# Minibinder variants against the chaperone modulatory protein CbpM

The binder covered a surface of CbpM, from Gammaproteobacteria, made of an N-terminal loop, the helix that follows it and a later helix. Leucines gave this surface a nonpolar middle, bordered by exposed backbone, glutamates and arginines.

Target sequence: MEQASMNTTLSLQLTLEECCQLVEAPSASLVEMVEYGIVDPGGSAPRDWRFDSVALGRLRRAVRLQRELELDWQAVAVALDLLDEVGRLRAENESLRRRLLRFMEY

Starting minibinder, 78 residues: SEESMTEEEKEAERLLRELKRLLIALLKKIREYREQGMTLEEILEQEDARSLYDKIYYLLENANPEGIEEMLDLLEGF

All structures here were predicted, and each verdict on binding came from scoring a modelled interface rather than from measurement.

At the start, binder helix 1 laid K20, L23, I24, L27 and K28 across target L12, L14 and L22, while binder R31 paired with target E24. Binder L60 met target L10, helix 4 lay against target S53, and the binder's last residue, F78, reached target L22, L56 and R60. Each variant was compared with its parent, the best design at that point.

## 1. E66D

E66D ranked far lower than the parent. Binder E66, on helix 4, had only grazed target N7, and aspartate kept its charge while shortening it by one carbon. Even so, the variant could not be placed reliably on the target. So faint a contact did not explain the loss.

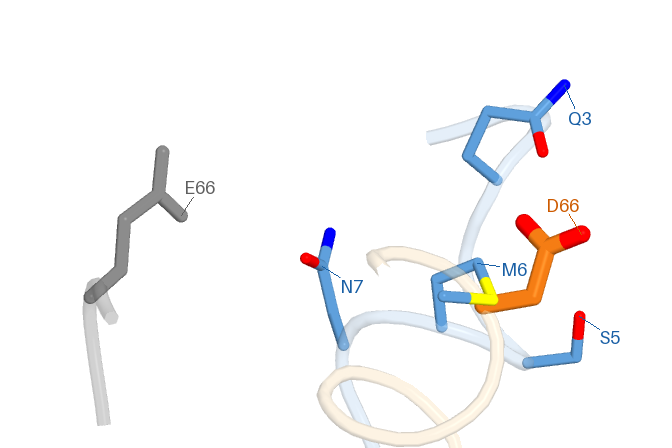
Binder E66D near target M6 and N7, with the old side chain in gray, the new one in orange and target residues in blue. Only one of the repeated predictions is pictured each time, with dashes for its possible hydrogen bonds; a bond that most other predictions lack is treated as absent in the text.

## 2. K20F

With K20F, predicted affinity fell sharply. From helix 1, the lysine had rested on target L12 and L14, hydrogen-bonded to the Q13 backbone and formed a salt bridge with E18. Phenylalanine could offer nonpolar packing but neither polar interaction, which may be why no dependable binding mode emerged.

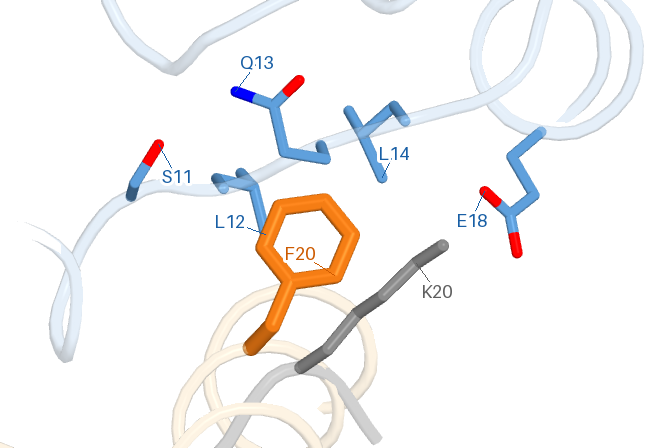
Binder K20F with target L12, Q13, L14 and E18.

## 3. I24Q/L74Y

I24Q/L74Y greatly underperformed in silico, and its position on the target was uncertain. Binder I24 had sat against target L14, E18 and L22, and binder L74, on helix 4, against target S53. A polar amide among leucines or a bulky ring beside the serine could each have been costly, but the effects were not separated.

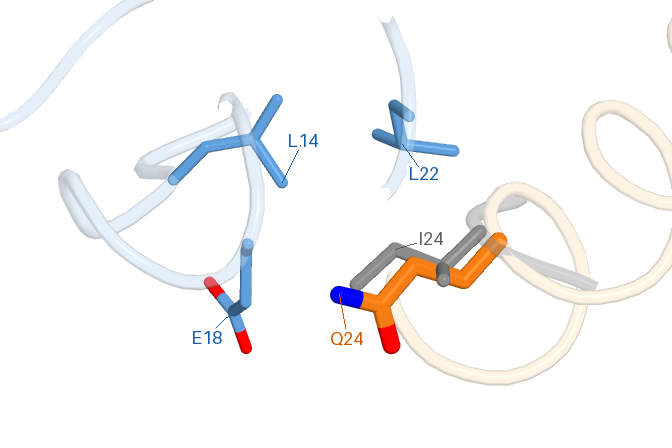
Binder I24Q among target L14, E18 and L22.

## 4. F78G

F78G was expected to hurt binding severely. The binder's terminal phenylalanine had nestled against target L22, L56 and R60, with its backbone hydrogen-bonded to R60. Glycine left no convincing complex, presumably because it removed a ring that spanned both target helices.

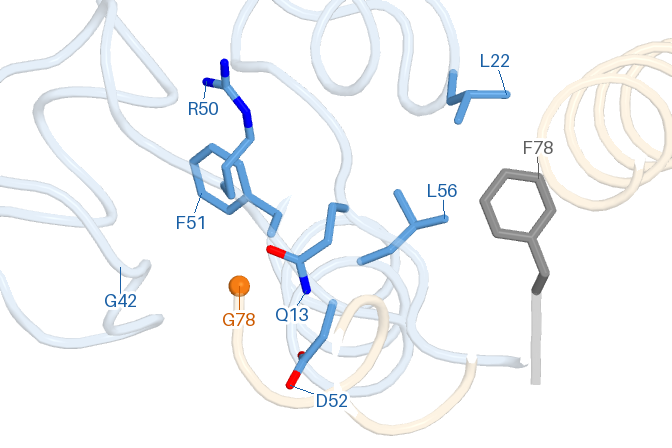
Binder F78G, with target residues including L22, F51, D52 and L56.

## 5. N64T/F78Q

The N64T/F78Q variant ranked much lower and had no well-defined placement. Binder N64, in a loop, had merely brushed target M6 and L10, whereas binder F78 had packed against target L22, L56 and R60. Given the glycine result, loss of the ring was the likelier cause, although N64T may have contributed.

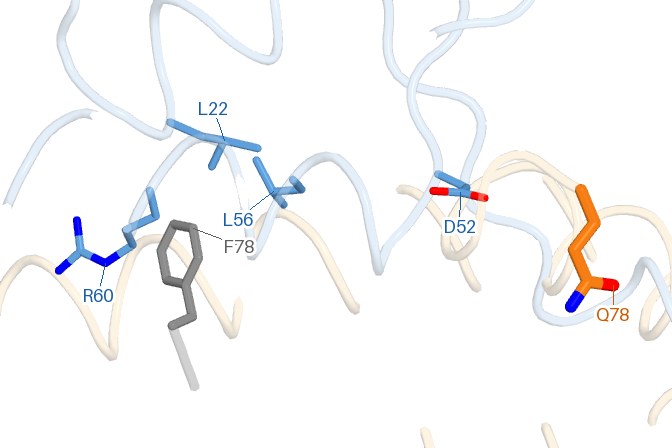
Binder F78Q with target L22, D52, L56 and R60.

## 6. G67A

G67A brought a large fall in predicted affinity. Binder G67, on helix 4, had made only glancing contact with target L10, yet an added methyl group left the docking unresolved. The contacts offered no clear reason for so large an effect.

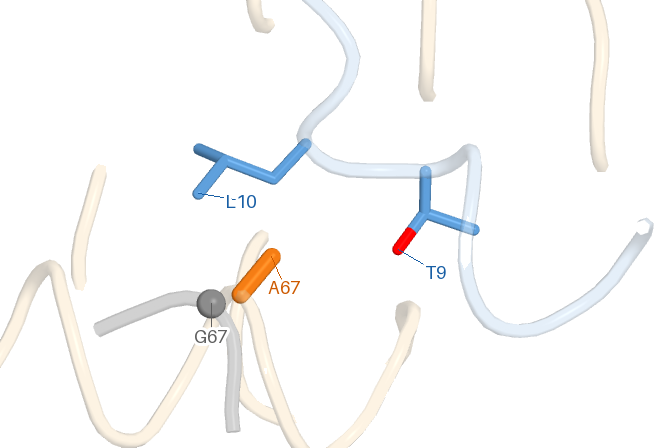
Binder G67A beside target T9 and L10.

## 7. K28S

K28S underperformed the parent in silico by a wide margin, with no trustworthy arrangement of the two chains. This helix 1 lysine had leaned on target L22 without forming a salt bridge to the target. Its long aliphatic stem probably served as a nonpolar surface that serine was too short to replace.

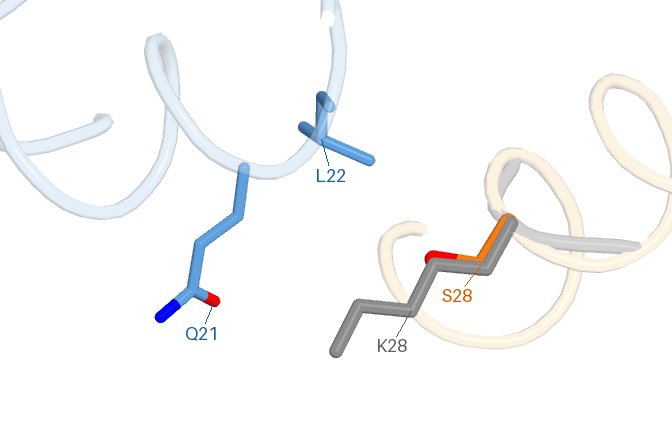
Binder K28S near target Q21 and L22.

## 8. F78L

F78L ranked far below the parent. Leucine kept the binder's terminus hydrophobic, but the fit against target L22, L56 and R60 gave way to an uncertain model. Hydrophobicity alone thus seemed insufficient, and the size or flat face of the ring probably mattered.

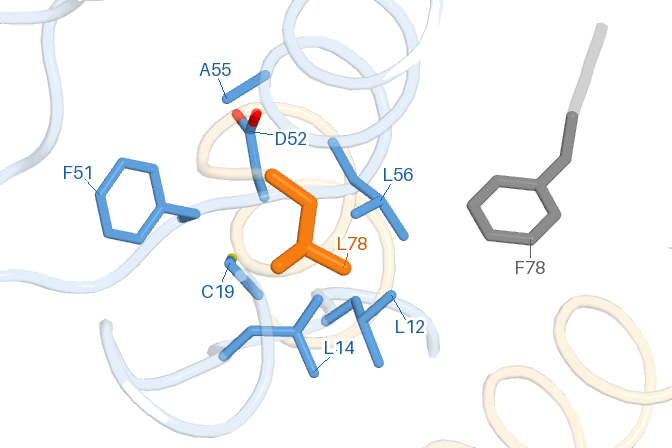
Binder F78L, with target residues including L12, L14, F51 and L56.

## 9. L16Q/I24M

Predicted affinity rose with L16Q/I24M, and both helix 1 mutations were carried forward. Binder L16 had scarcely reached target L10, while Q16 lay against target L10 and S11 and hydrogen-bonded to the S11 backbone. Binder M24 kept isoleucine's partners, target L14, E18 and L22. Elsewhere, binder L74 gained packing with target L56, and binder R34 came near the like-charged target R64.

An amide pairing with exposed loop backbone was a plausible source of the gain, though neither mutation was tested alone.

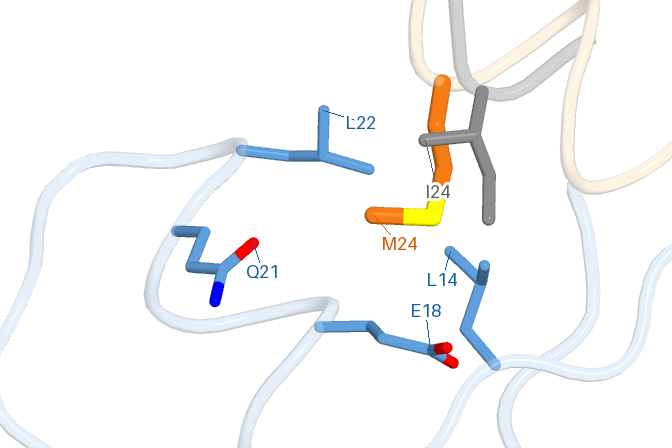
Binder I24M with target L14, E18, Q21 and L22.

## 10. E8D/R34H

E8D/R34H ranked far lower than its parent and lacked a reliable docked position. On helix 1, binder E8 had only skimmed target T8, and binder R34 had been close to target R64. Histidine might have eased that repulsion, so the contacts did not account for the result, and neither mutation could be singled out.

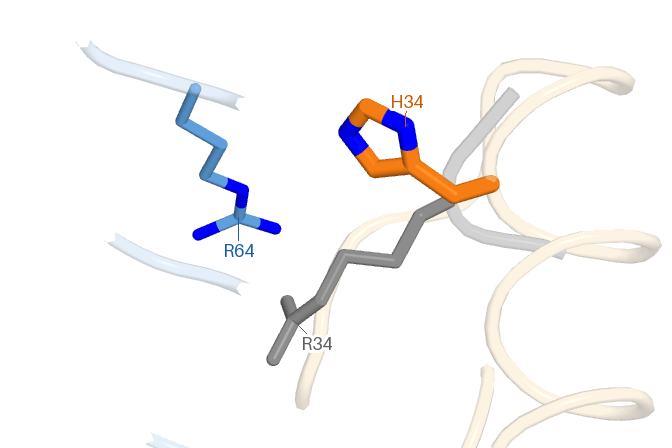
Binder R34H and target R64.

## 11. N64F

N64F outperformed the parent in silico and was kept. In that parent, binder N64 had settled against target T9 and L10 and hydrogen-bonded to the L10 backbone. The phenylalanine made no persistent target contact, while binder E70 gained a hydrogen bond to the backbone of target L10. The benefit may have been indirect, perhaps through a shift in the binder loop, since no contact of the ring explained it.

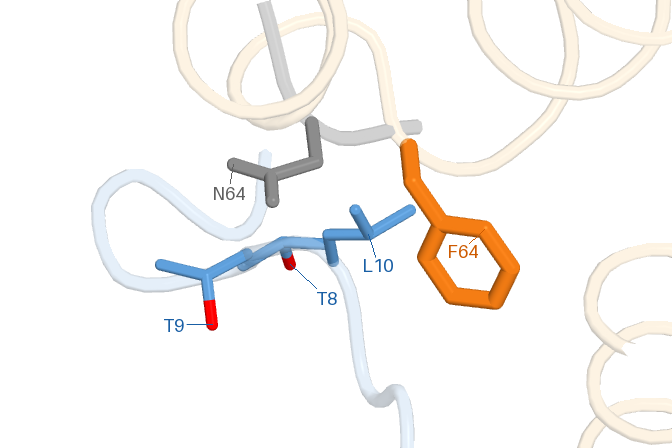
Binder N64F alongside target T8, T9 and L10.

## 12. L19Y

L19Y ranked higher and became the parent. On helix 1, leucine had hardly touched target L10, whereas the longer tyrosine packed against it. Binder F64 now also rested on target T9 and L10, while binder E70 lost both its packing and its hydrogen bond with L10. Aromatic cover for this loop leucine apparently outweighed the glutamate's lost contacts.

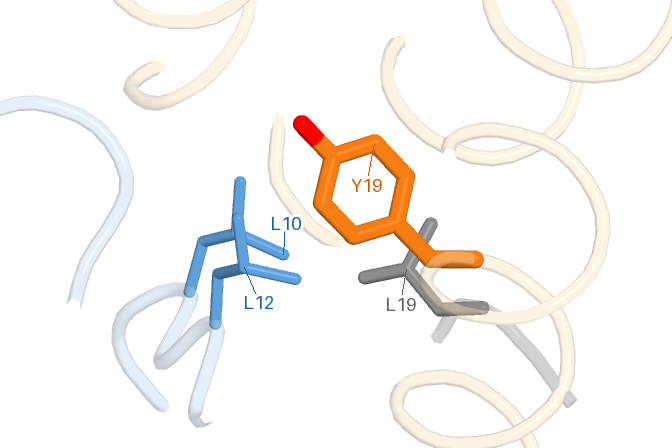
Binder L19Y with target L10 and L12.

## 13. F78Q

F78Q on its own sent predicted affinity down steeply, and no credible complex remained. Binder F78 had lain against target L22, L56 and R60, with backbone hydrogen bonds to R60 and R64. Glutamine could in principle have made the same backbone bonds, which suggested that the ring held the terminus in place for them.

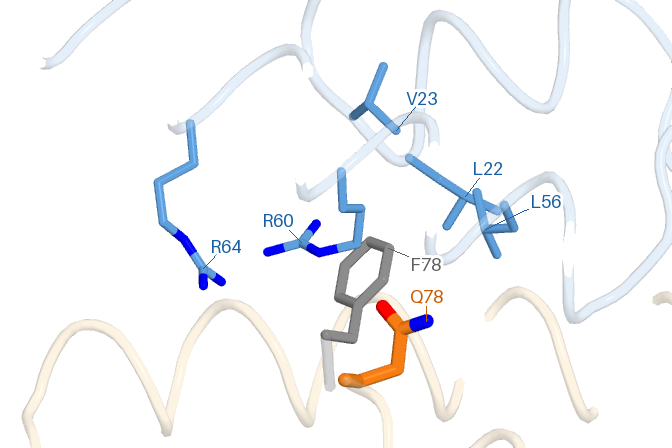
Binder F78Q with target L22, V23, L56, R60 and R64.

## 14. E70L

E70L ranked lower than the parent. Binder E70, on helix 4, had packed against target S53 and hydrogen-bonded to it, while leucine only brushed S53 and V54. Binder Y19 gained contact with target S11, but this seemingly did not make up for removing the polar partner of S53.

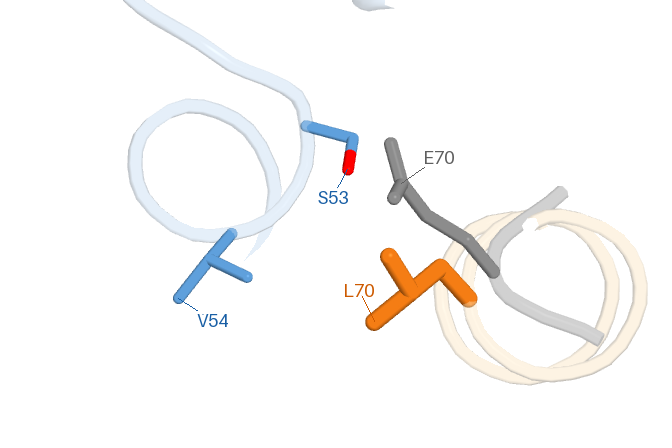
Binder E70L next to target S53 and V54.

## 15. M24I/T39S

M24I/T39S left predicted affinity about level, and the parent was retained. The restored isoleucine met target L14, E18 and L22 just as methionine had, and binder loop position 39 made no lasting target contact with either side chain. Either hydrophobic residue seemed to suit position 24, which pointed indirectly to L16Q as the useful part of variant 9.

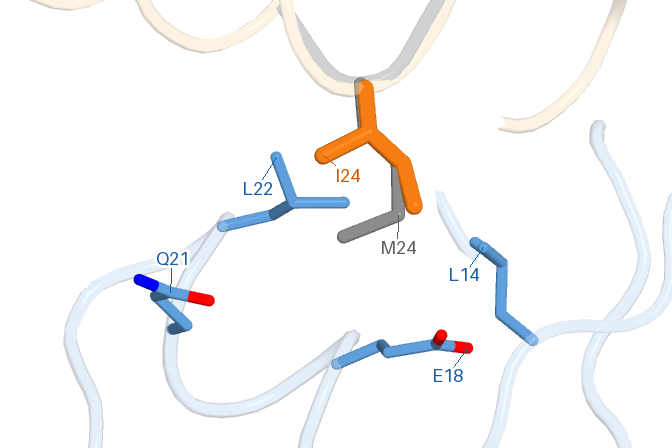
Binder M24I among target L14, E18, Q21 and L22.

## 16. E8H/R31P

E8H/R31P ranked about even with the parent and was not carried forward. Binder position 8 had no stable target contact before or after. Binder R31 had formed a salt bridge with target E24 and hydrogen bonds to the Q21 and L22 backbone, whereas proline packed against target R60 instead. Binder E70 lost its hydrogen bond to target S53, and binder L74 its packing there.

Binder E35 was also no longer near the like-charged target E24, which may have offset some losses. Still, the contacts explained the tie poorly, especially as proline usually disrupts a helix.

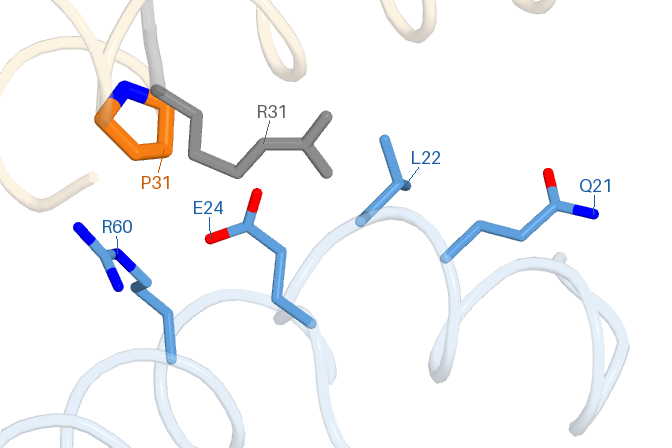
Binder R31P with target Q21, L22, E24 and R60.

## 17. G67Y

G67Y was expected to hurt binding, and the parent stood. Where the binder's glycine had grazed target L10, tyrosine packed against it and hydrogen-bonded to its backbone, so the contacts did not explain the decline. Since alanine had also fared poorly, glycine may have suited the binder's local conformation near the start of helix 4.

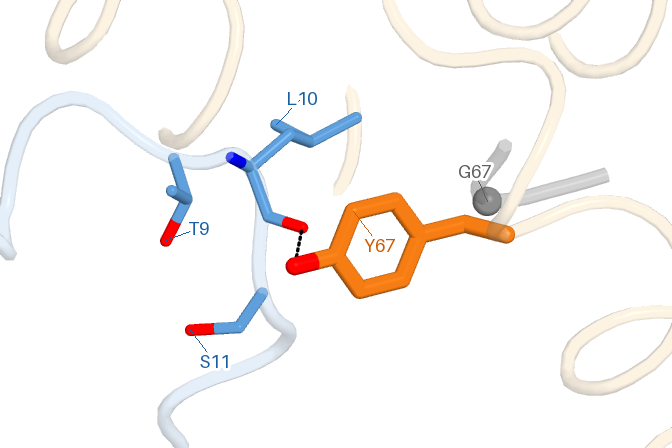
Binder G67Y beside target T9, L10 and S11.

## The final design

The best design was variant 12, which carried L16Q/L19Y/I24M/N64F. It ranked far higher than the start, and its interface was predicted with confidence.

Final sequence: SEESMTEEEKEAERLQREYKRLLMALLKKIREYREQGMTLEEILEQEDARSLYDKIYYLLENAFPEGIEEMLDLLEGF

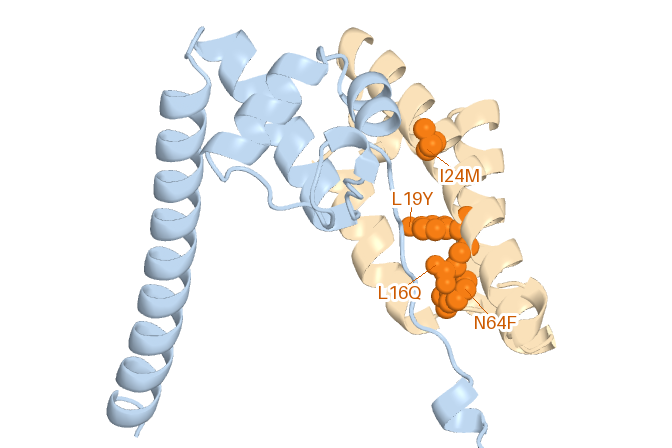
The whole final complex, with the target in pale blue, the binder in pale orange and side chains that differ from the start as orange spheres.

## What CbpM wanted from a binder

The predictions favored phenylalanine at binder position 78, against target L22, L56 and R60; glycine, leucine and glutamine all ranked far lower. Along helix 1, they favored lysine at 20, combining packing with a salt bridge to target E18, methionine or isoleucine at 24, and the long stem of lysine at 28 over target L22. Binder L23, L27 and L60 also covered target leucines but were never varied.

Against the target's N-terminal loop, the preferred combination was glutamine at binder position 16, bonded to the S11 backbone, with aromatic residues at 19 and 64 around target L10. On helix 4, the predictions favored glycine at 67 and a hydrogen-bonding glutamate at 70, facing target S53. The salt bridge from binder R31 appeared dispensable, on the evidence of one double mutation.

The changes to avoid, by these predictions, were removing the terminal ring, putting nonpolar residues at binder positions 20 or 70, shortening 28 and adding a side chain at 67. Marginal contact was no assurance that a position was free to change, as E66D showed.